This target asks a small protein to bind the face of a β-sheet. The strands offer a greasy strip of Phe, Val, Ile and Pro side chains, but charged residues sit among them and the strand backbone has polar groups of its own. A binder must cover the grease without leaving those charges and polar groups badly matched. The target is a DUF6916 domain-containing protein from Sphingomonadales, possibly one domain of a longer chain.

Target sequence: MADLTASDFAEGQHYDVAVGETVLKLVVQRVQPLEQAIRAAGGFRLEFLGPADPILPQAIYPFAGQGETKEIFIVPIGRSDAGTQYEAIFN

The binder is a 68-residue minibinder made of short helices.

Starting binder sequence: SRKELIIQFFDDLKNNPGETWLDIVEKYPGLSDEDKELARFYFTLAGNASSEEEMEEIRRELKEKASQ

Predicted starting complex, target first:
């Protein structure tokens, strides 16, 4: 499994996320390196924005973009008029 | 205790992949919002773990944080 780093992501990047035969577009809204005050071991946190519906349950999904596919576990954390927000957290 | 409830919530999240964290959290009305967020943070991190060894390290880290 390829190791992901914060530099693999940038705000505004689009990913196609396959859910069965459906494809949803998620956009990277935030790339947050985890400072020692938050977590001594470091890591990074991503926020994604997707369509308001459907809401994806927490699970691992294939994220296709930038010429590759990444397997990412995301958790829905909020809903707004702009869509559904998800987070992913990595070591 | 608070620590025990936090760890139990984390374990419930991990052991019940068919349920959302929102459904499971309703079983823990005694946890503060901050403690619920702590467990969710480590649950989300554990979801991207690449090995059982990494999973156990994450769980151990949660135990340490819950003791603070």
């Amino acid at each position: 499994m390829a190791d992901l780093t914060a530099s693999d992501f940038a705000e505004g990047q689009h990913y196609d996320v396959a859910v069965g035969e459906t494809v949803l577009k998620l956009v990277v809204q935030r790339v947050q390196p985890l400072e020692q005050a938050i977590r001594a071991a470091g890591g990074f946190r991503l926020e994604f924005l997707g369509p308001a519906d459907p809401i994806l349950p927490q699970a691992i999904y294939p994220f296709a973009g930038q010429g590759e596919t990444k397997e990412i576990f995301i958790v829905p954390i909020g809903r707004s008029d702009a869509g559904t927000q998800y987070e992913a957290i990595f070591n | 205790s608070r620590k025990e409830l936090i760890i139990q919530f984390f374990d419930d999240l991990k052991n019940n992949p068919g349920e959302t964290w929102l459904d499971i959290v309703e079983k823990y009305p005694g946890l503060s919002d901050e403690d619920k967020e702590l467990a969710r943070f480590y649950f989300t991190l554990a979801g991207n773990a690449s090995s059982e060894e990494e999973m156990e390290e994450i769980r151990r880290e949660l135990k340490e944080k819950a003791s603070q």

In the starting model, helix 3 of the binder does most of the work. Its Phe41, Phe43, Thr44 and Leu45 cover target residues from Leu34 to Asn91, while its Arg40 pairs with the target's Glu87. Structures and effects alike are computed here, not measured, so whether any of these designs really binds is unknown. Each step is compared with the running best, which at the outset is the starting design.

The first step is Gly30Asp. Gly30 lies in a binder loop and has no steady contact with the target. With Gly30Asp applied, binding to the target is presumably maintained, and the running best stays as it is. Asp30 makes no steady contact either, so its new negative charge probably sits too far away to matter.

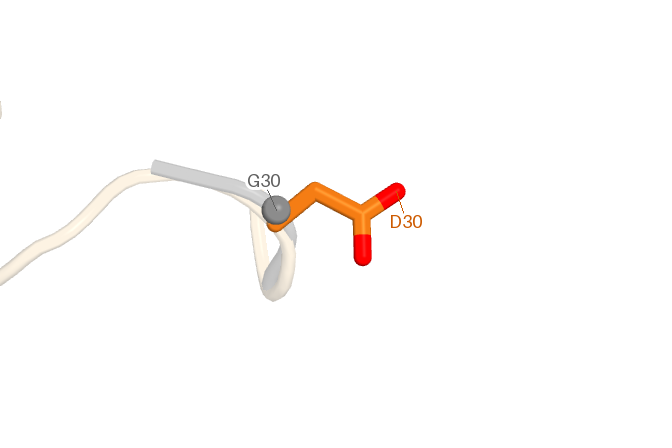
Gly30Asp in close-up, with the old side chain in gray and the new one in orange; no target residue, which would be blue, is close enough to be drawn. In every panel, a dashed line is a polar contact in that particular model; the text counts only contacts that most of the models share.

Next comes Arg60Lys, on helix 4, where Arg60 also has no steady contact with the target. Per the model, binding after Arg60Lys, relative to the running best, moves neither up nor down, so the substitution is not carried forward. Lys60 stays clear of the target and keeps the positive charge, which probably explains the small effect, although Phe41 loses its contact with the target's Ile38.

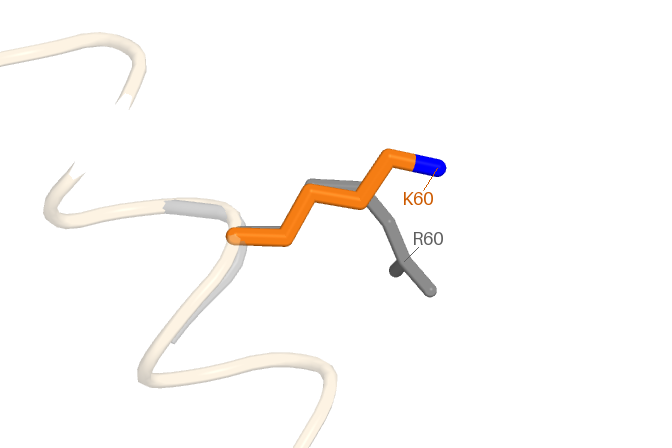
Arg60Lys in close-up, with no target residue near enough to be drawn.

The next step joins two substitutions, Phe41Tyr + Glu61Leu. Phe41 rests against the target's Leu34, Ile38, Arg39 and Ile89, and Glu61, on helix 4, forms a salt bridge with Arg39. Versus the running best, the Phe41Tyr + Glu61Leu variant is probably the weaker binder, and it is set aside. Tyr41 keeps only Leu34 and Ile89, while Leu61 trades the salt bridge for contact with Ile38. Losing that charge pairing may hurt, but the two changes cannot be told apart here.

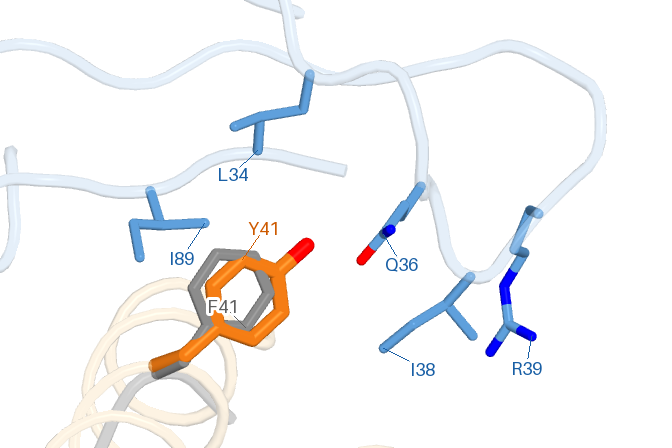
Phe41Tyr in close-up, with target residues Leu34, Gln36, Ile38, Arg39 and Ile89.

Phe43Tyr + Asn48Ala also changes helix 3 twice. Phe43 covers the target's Gln58, Phe73 and Val75; the Asn48 side chain hydrogen-bonds to the backbone of Phe73 and Ile89 and rests on Phe73 and Phe90. When Phe43Tyr + Asn48Ala is modeled, the complex with the target is predicted to be destabilized, so the running best is unchanged. Tyr43 keeps all three of its neighbors, whereas Ala48 only grazes Phe73 and Ile89. The smaller side chain at 48 may be the problem, though the pair leaves this unproven.

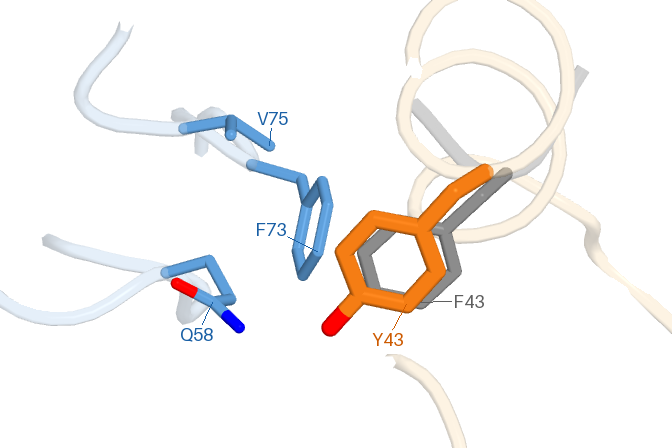
Phe43Tyr in close-up, with target residues Gln58, Phe73 and Val75.

In Arg40Asp, a positive side chain becomes a negative one. Arg40 lies along the target's Ile77 and forms a salt bridge with Glu87. Now, when it comes to Arg40Asp, predicted binding to the target gets much worse, and the starting design remains the running best. Asp40 faces Glu87 with the same charge, so repulsion probably replaces attraction.

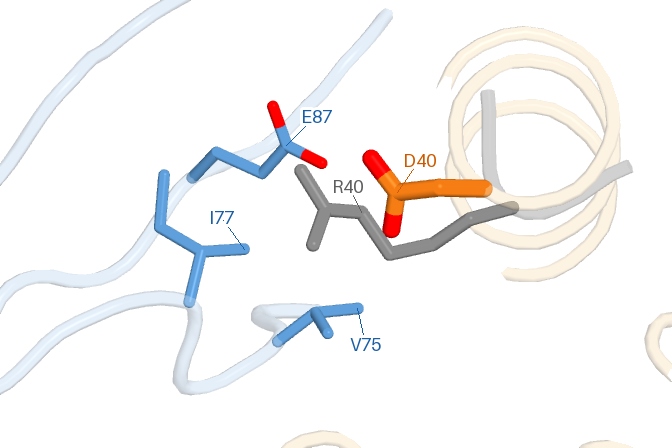
Arg40Asp in close-up, with target residues Val75, Ile77 and Glu87.

Phe43Thr returns to position 43, where Phe43 covers Gln58, Phe73 and Val75. If you make Phe43Thr in this binder, predicted binding to the target goes down, and Phe43 stays. Thr43 makes only slight contact with Gln58 and Phe73, probably because it is too small to fill the space of a phenyl ring.

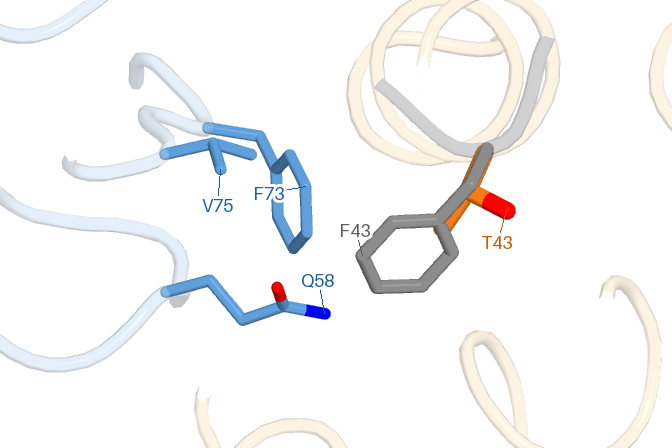
Phe43Thr in close-up, with target residues Gln58, Phe73 and Val75.

Phe9Leu is on helix 1, where Phe9 has no steady contact with the target. With Phe9Leu applied, binding to the target is presumably enhanced, and this variant becomes the running best. Leu9 does not touch the target either. Elsewhere, Thr20 gains Pro57, Leu22 gains Arg79 and Arg40 gains Val75, while Phe41 loses Arg39 and Glu54 loses a hydrogen bond to Asn91. These mixed shifts do not clearly explain the gain.

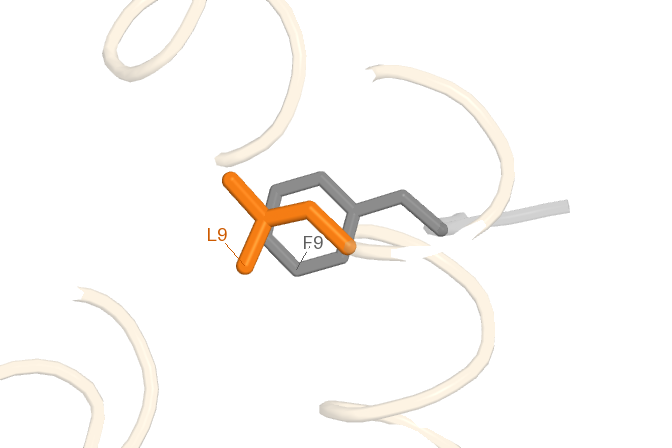
Phe9Leu in close-up, with no target residue near enough to be drawn.

Leu22Lys, on helix 2, is made on the Leu9 background. Leu22 covers the target's Pro76, Ile77 and Arg79. Per the model, binding after Leu22Lys, relative to the running best, moves sharply downward, so Leu22 is kept. Lys22 has no steady contact, and several neighboring contacts vanish too. A charged side chain is probably a poor replacement for a greasy one at this spot.

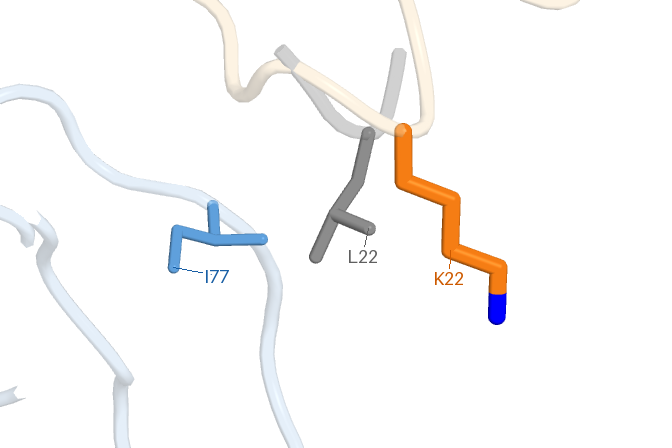
Leu22Lys in close-up, with the old binder laid onto the new pose and target residue Ile77 shown.

Arg40Glu revisits position 40. In the running best, Arg40 lies along Val75, Ile77 and Glu87 and keeps its salt bridge with Glu87, despite having the target's like-charged Arg45 nearby. Versus the running best, the Arg40Glu variant is probably the weaker binder, and it is dropped. Glu40 now sits near Glu87 with matching charge, and Thr44 loses its hydrogen bond to Glu87. Repulsion is again the likely reason.

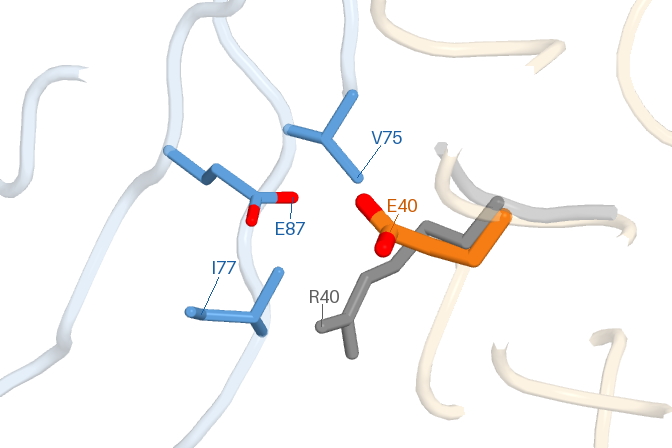
Arg40Glu in close-up, with target residues Val75, Ile77 and Glu87.

Arg40His tries a ring in place of the same Arg40, with its contacts to Val75, Ile77 and Glu87. When Arg40His is modeled, the complex with the target is predicted to be destabilized, and Arg40 remains. His40 only skims those three residues. The shorter side chain, at most partly charged, probably cannot replace the salt bridge, even though Lys65 gains a hydrogen bond to the backbone of Ile38.

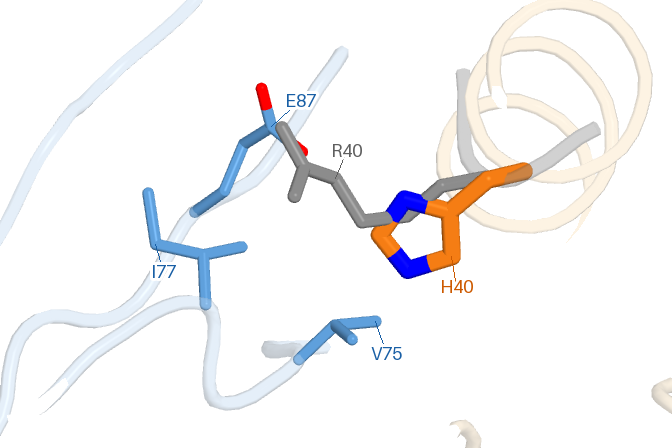
Arg40His in close-up, with target residues Val75, Ile77 and Glu87.

Arg40Tyr + Gly47Val changes two positions on helix 3: Arg40, with its salt bridge to Glu87, and Gly47, which just brushes the target's Ile60 and Phe73. Now, when it comes to Arg40Tyr + Gly47Val, predicted binding to the target gets far worse, so neither substitution is kept. The model gives no reliable placement for the new side chains, so their contacts cannot be read. Loss of the positive charge may contribute, but the pair does not isolate it.

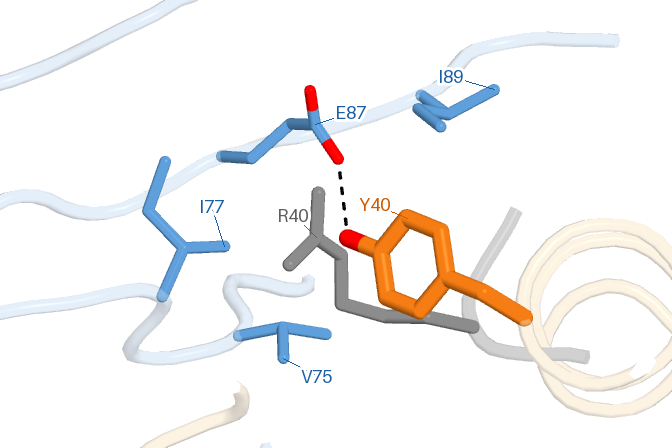
Arg40Tyr in close-up, with target residues Val75, Ile77, Glu87 and Ile89.

Gly47Tyr puts a large ring where Gly47 has only faint contact with Ile60 and Phe73. If you make Gly47Tyr in this binder, predicted binding to the target stays put, and the running best keeps Gly47. Tyr47 does settle against Ile60 and Phe73, but Arg40, Phe41 and Phe43 each lose a contact, so gains and losses may roughly cancel.

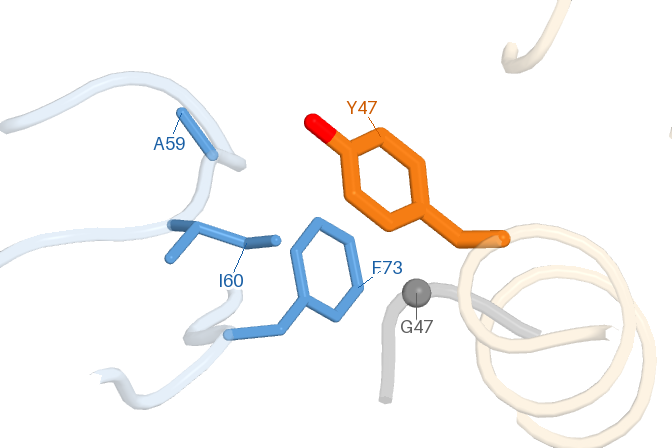
Gly47Tyr in close-up, with target residues Ala59, Ile60 and Phe73.

Arg40Asn swaps Arg40, with its salt bridge to Glu87, for a neutral polar residue. With Arg40Asn applied, binding to the target is presumably reduced, and Arg40 is retained. Asn40 still hydrogen-bonds to Glu87, but it lacks the positive charge and the length of Arg, which is probably why it falls short.

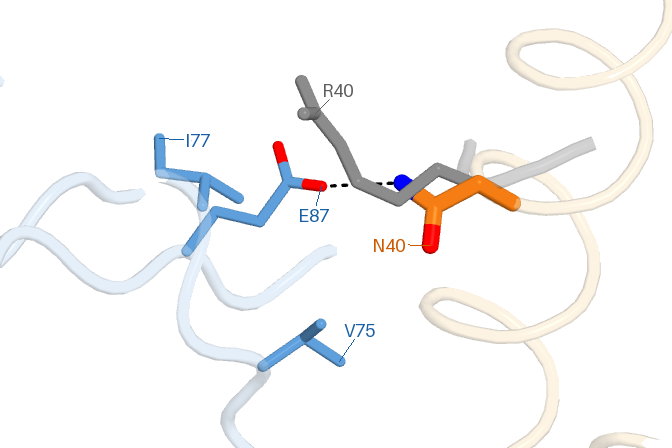
Arg40Asn in close-up, with target residues Val75, Ile77 and Glu87.

Phe43Gln replaces the ring that covers Gln58, Phe73 and Val75 with a polar chain. Per the model, binding after Phe43Gln, relative to the running best, moves neither up nor down, and Phe43 is kept. Gln43 has only light contact with Phe73. Phe41 regains Arg39 and Glu54 regains its hydrogen bond to Asn91, which may offset the loss.

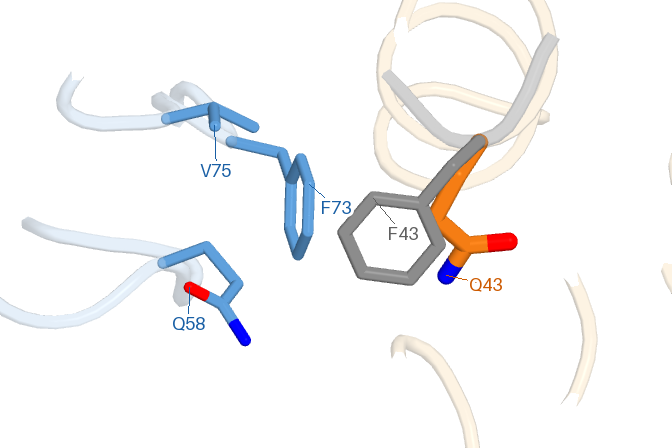
Phe43Gln in close-up, with target residues Gln58, Phe73 and Val75.

Tyr42Leu concerns a helix 3 residue that has only marginal contact with the target's Ile38. Versus the running best, the Tyr42Leu variant is probably an equally good binder, so Tyr42 stays. Leu42 rests more firmly on Ile38, but one extra greasy contact at the rim is apparently worth little.

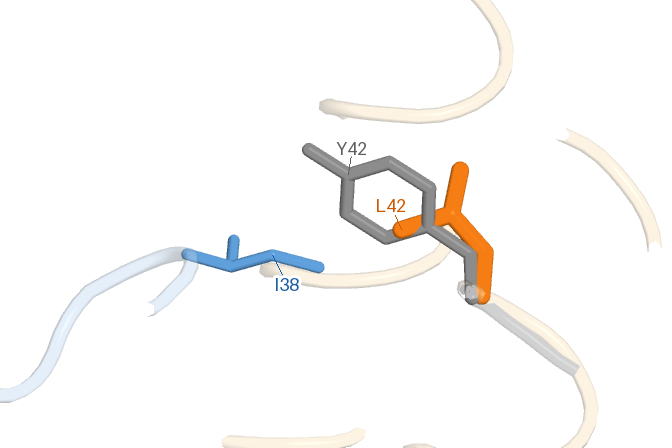
Tyr42Leu in close-up, with target residue Ile38.

Thr44Asn + Met55Lys pairs a central position with a remote one. Thr44 lies against Val75, Glu87, Ala88 and Ile89 and hydrogen-bonds to Glu87; Met55, on helix 4, has no steady contact. When Thr44Asn + Met55Lys is modeled, the complex with the target is predicted to be stabilized, and both substitutions enter the running best. Asn44 adds side-chain hydrogen bonds to the backbone of Glu87 and Ile89, while Lys55 still touches nothing. Asn44's new bonds could help, but the pair cannot say which change matters.

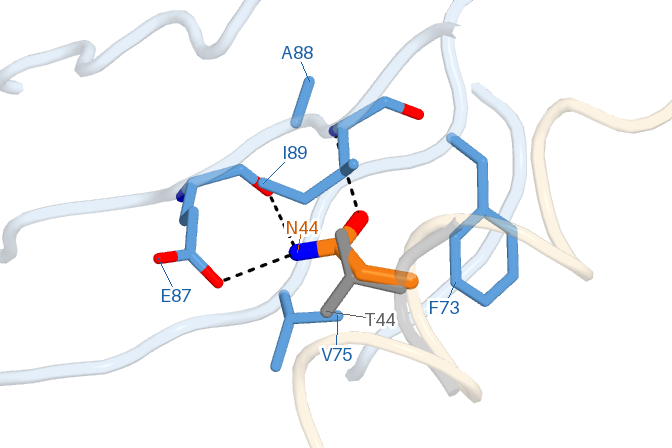
Thr44Asn in close-up, with target residues Phe73, Val75, Glu87, Ala88 and Ile89.

Asn48Val is made with Leu9, Asn44 and Lys55 in place. Asn48 hydrogen-bonds to the backbone of Phe73 and Ile89 and touches Phe73 and Phe90. Now, when it comes to Asn48Val, predicted binding to the target stays where it was, and Asn48 is kept. Val48 retains only Phe73. Its greasy surface may make up for the lost hydrogen bonds.

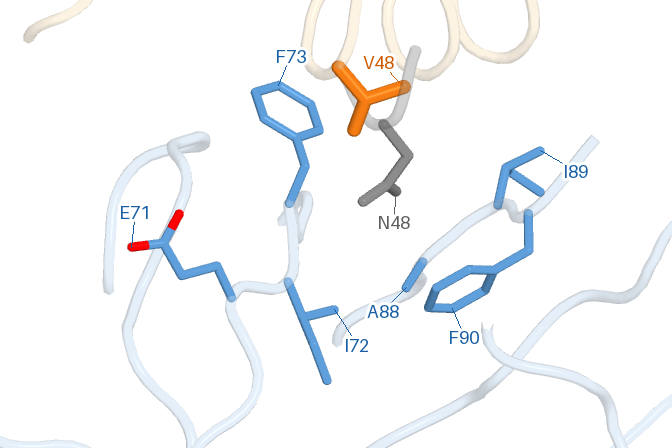
Asn48Val in close-up, with target residues Glu71, Ile72, Phe73, Ala88, Ile89 and Phe90.

Leu22Lys + Phe41Tyr combines two changes met before in other settings. Leu22 covers Pro76, Ile77 and Arg79; Phe41 covers Leu34 and Ile89. If you make Leu22Lys + Phe41Tyr in this binder, predicted binding to the target drops steeply, and both are rejected. Lys22 keeps only a backbone-to-backbone hydrogen bond with Ile77. Tyr41 gains hydrogen bonds to Asn91 and the backbone of Gln36, yet these do not rescue the design. Loss of Leu22's greasy contact is a likely factor, since Leu22Lys alone also did badly.

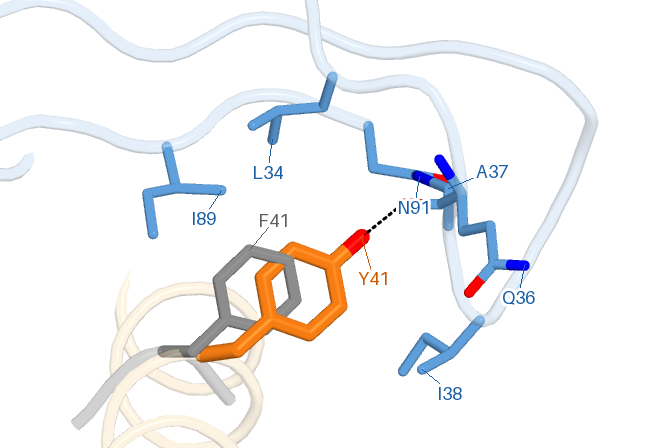
Phe41Tyr in close-up, with target residues Leu34, Gln36, Ala37, Ile38, Ile89 and Asn91.

Asn44Thr changes only position 44, where Asn44 touches Val75, Ala88 and Ile89 and hydrogen-bonds to Glu87 and to the backbone of Glu87 and Ile89. With Asn44Thr applied, binding to the target is presumably enhanced, and the variant becomes the running best. Thr44 gives up the backbone hydrogen bonds, keeps the one to Glu87, and lies against Val75, Glu87, Ala88 and Ile89. Its methyl group probably suits this greasy surface better than Asn's wholly polar end.

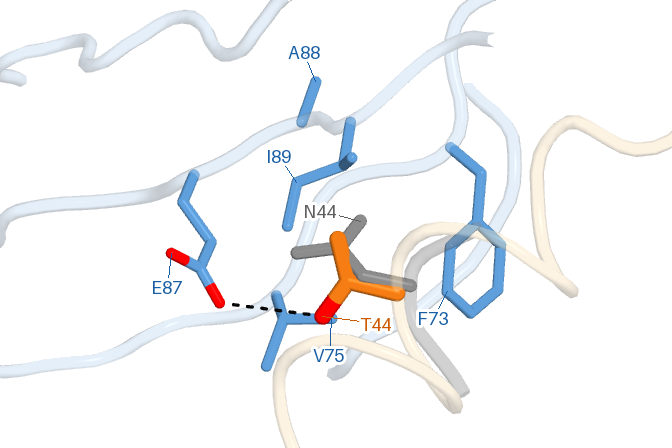
Asn44Thr in close-up, with target residues Phe73, Val75, Glu87, Ala88 and Ile89.

That variant is the overall best, predicted to be far better than the starting design. Position 44 is back to its original Thr, so only Phe9Leu and Met55Lys separate the two.

Final binder sequence: SRKELIIQLFDDLKNNPGETWLDIVEKYPGLSDEDKELARFYFTLAGNASSEEEKEEIRRELKEKASQ

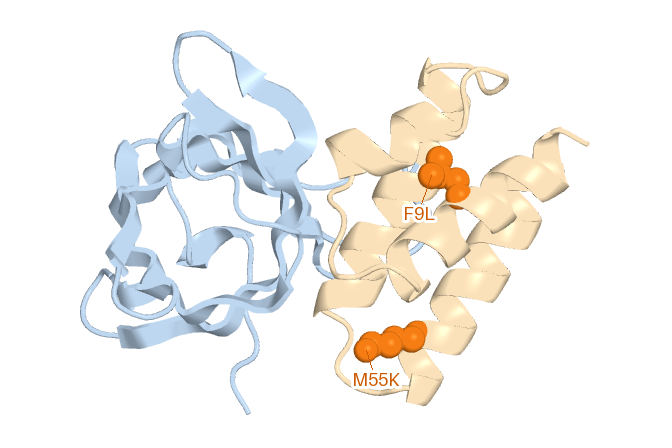
The whole final complex, with the target in pale blue, the binder in pale orange, and the side chains that differ from the start as orange spheres.

What, then, does this target want from a binder? Above all, the predictions favor Arg at position 40, long and positively charged, beside Glu87. Asp, Glu, His and Asn all fall short there, as does Tyr when paired with Gly47Val. Acids are best avoided, and a hydrogen bond alone does not seem enough. At position 22, the predictions favor a greasy side chain such as Leu over Pro76 and Ile77; Lys fares very badly.

Position 44 favors Thr, small and both greasy and polar, over Asn. Position 43 is less clear-cut: Phe covers Phe73 and Val75 well and Thr is too little, yet Gln holds level, so an aromatic ring is a sound choice rather than a proven need. Position 48 tolerates Val as well as Asn, so its hydrogen bonds do not look essential; Ala appeared only in a losing pair. Phe41 and the Glu61 salt bridge with Arg39 are worth keeping, but Phe41Tyr and Glu61Leu were never tested alone.

Contact counts are not the whole story. Extra contacts from Tyr47 or Leu42 bring no predicted gain, while Leu9 helps without touching the target. Lys55 probably helps too, since the gain outlasts the return of Thr44, but the contacts do not show why.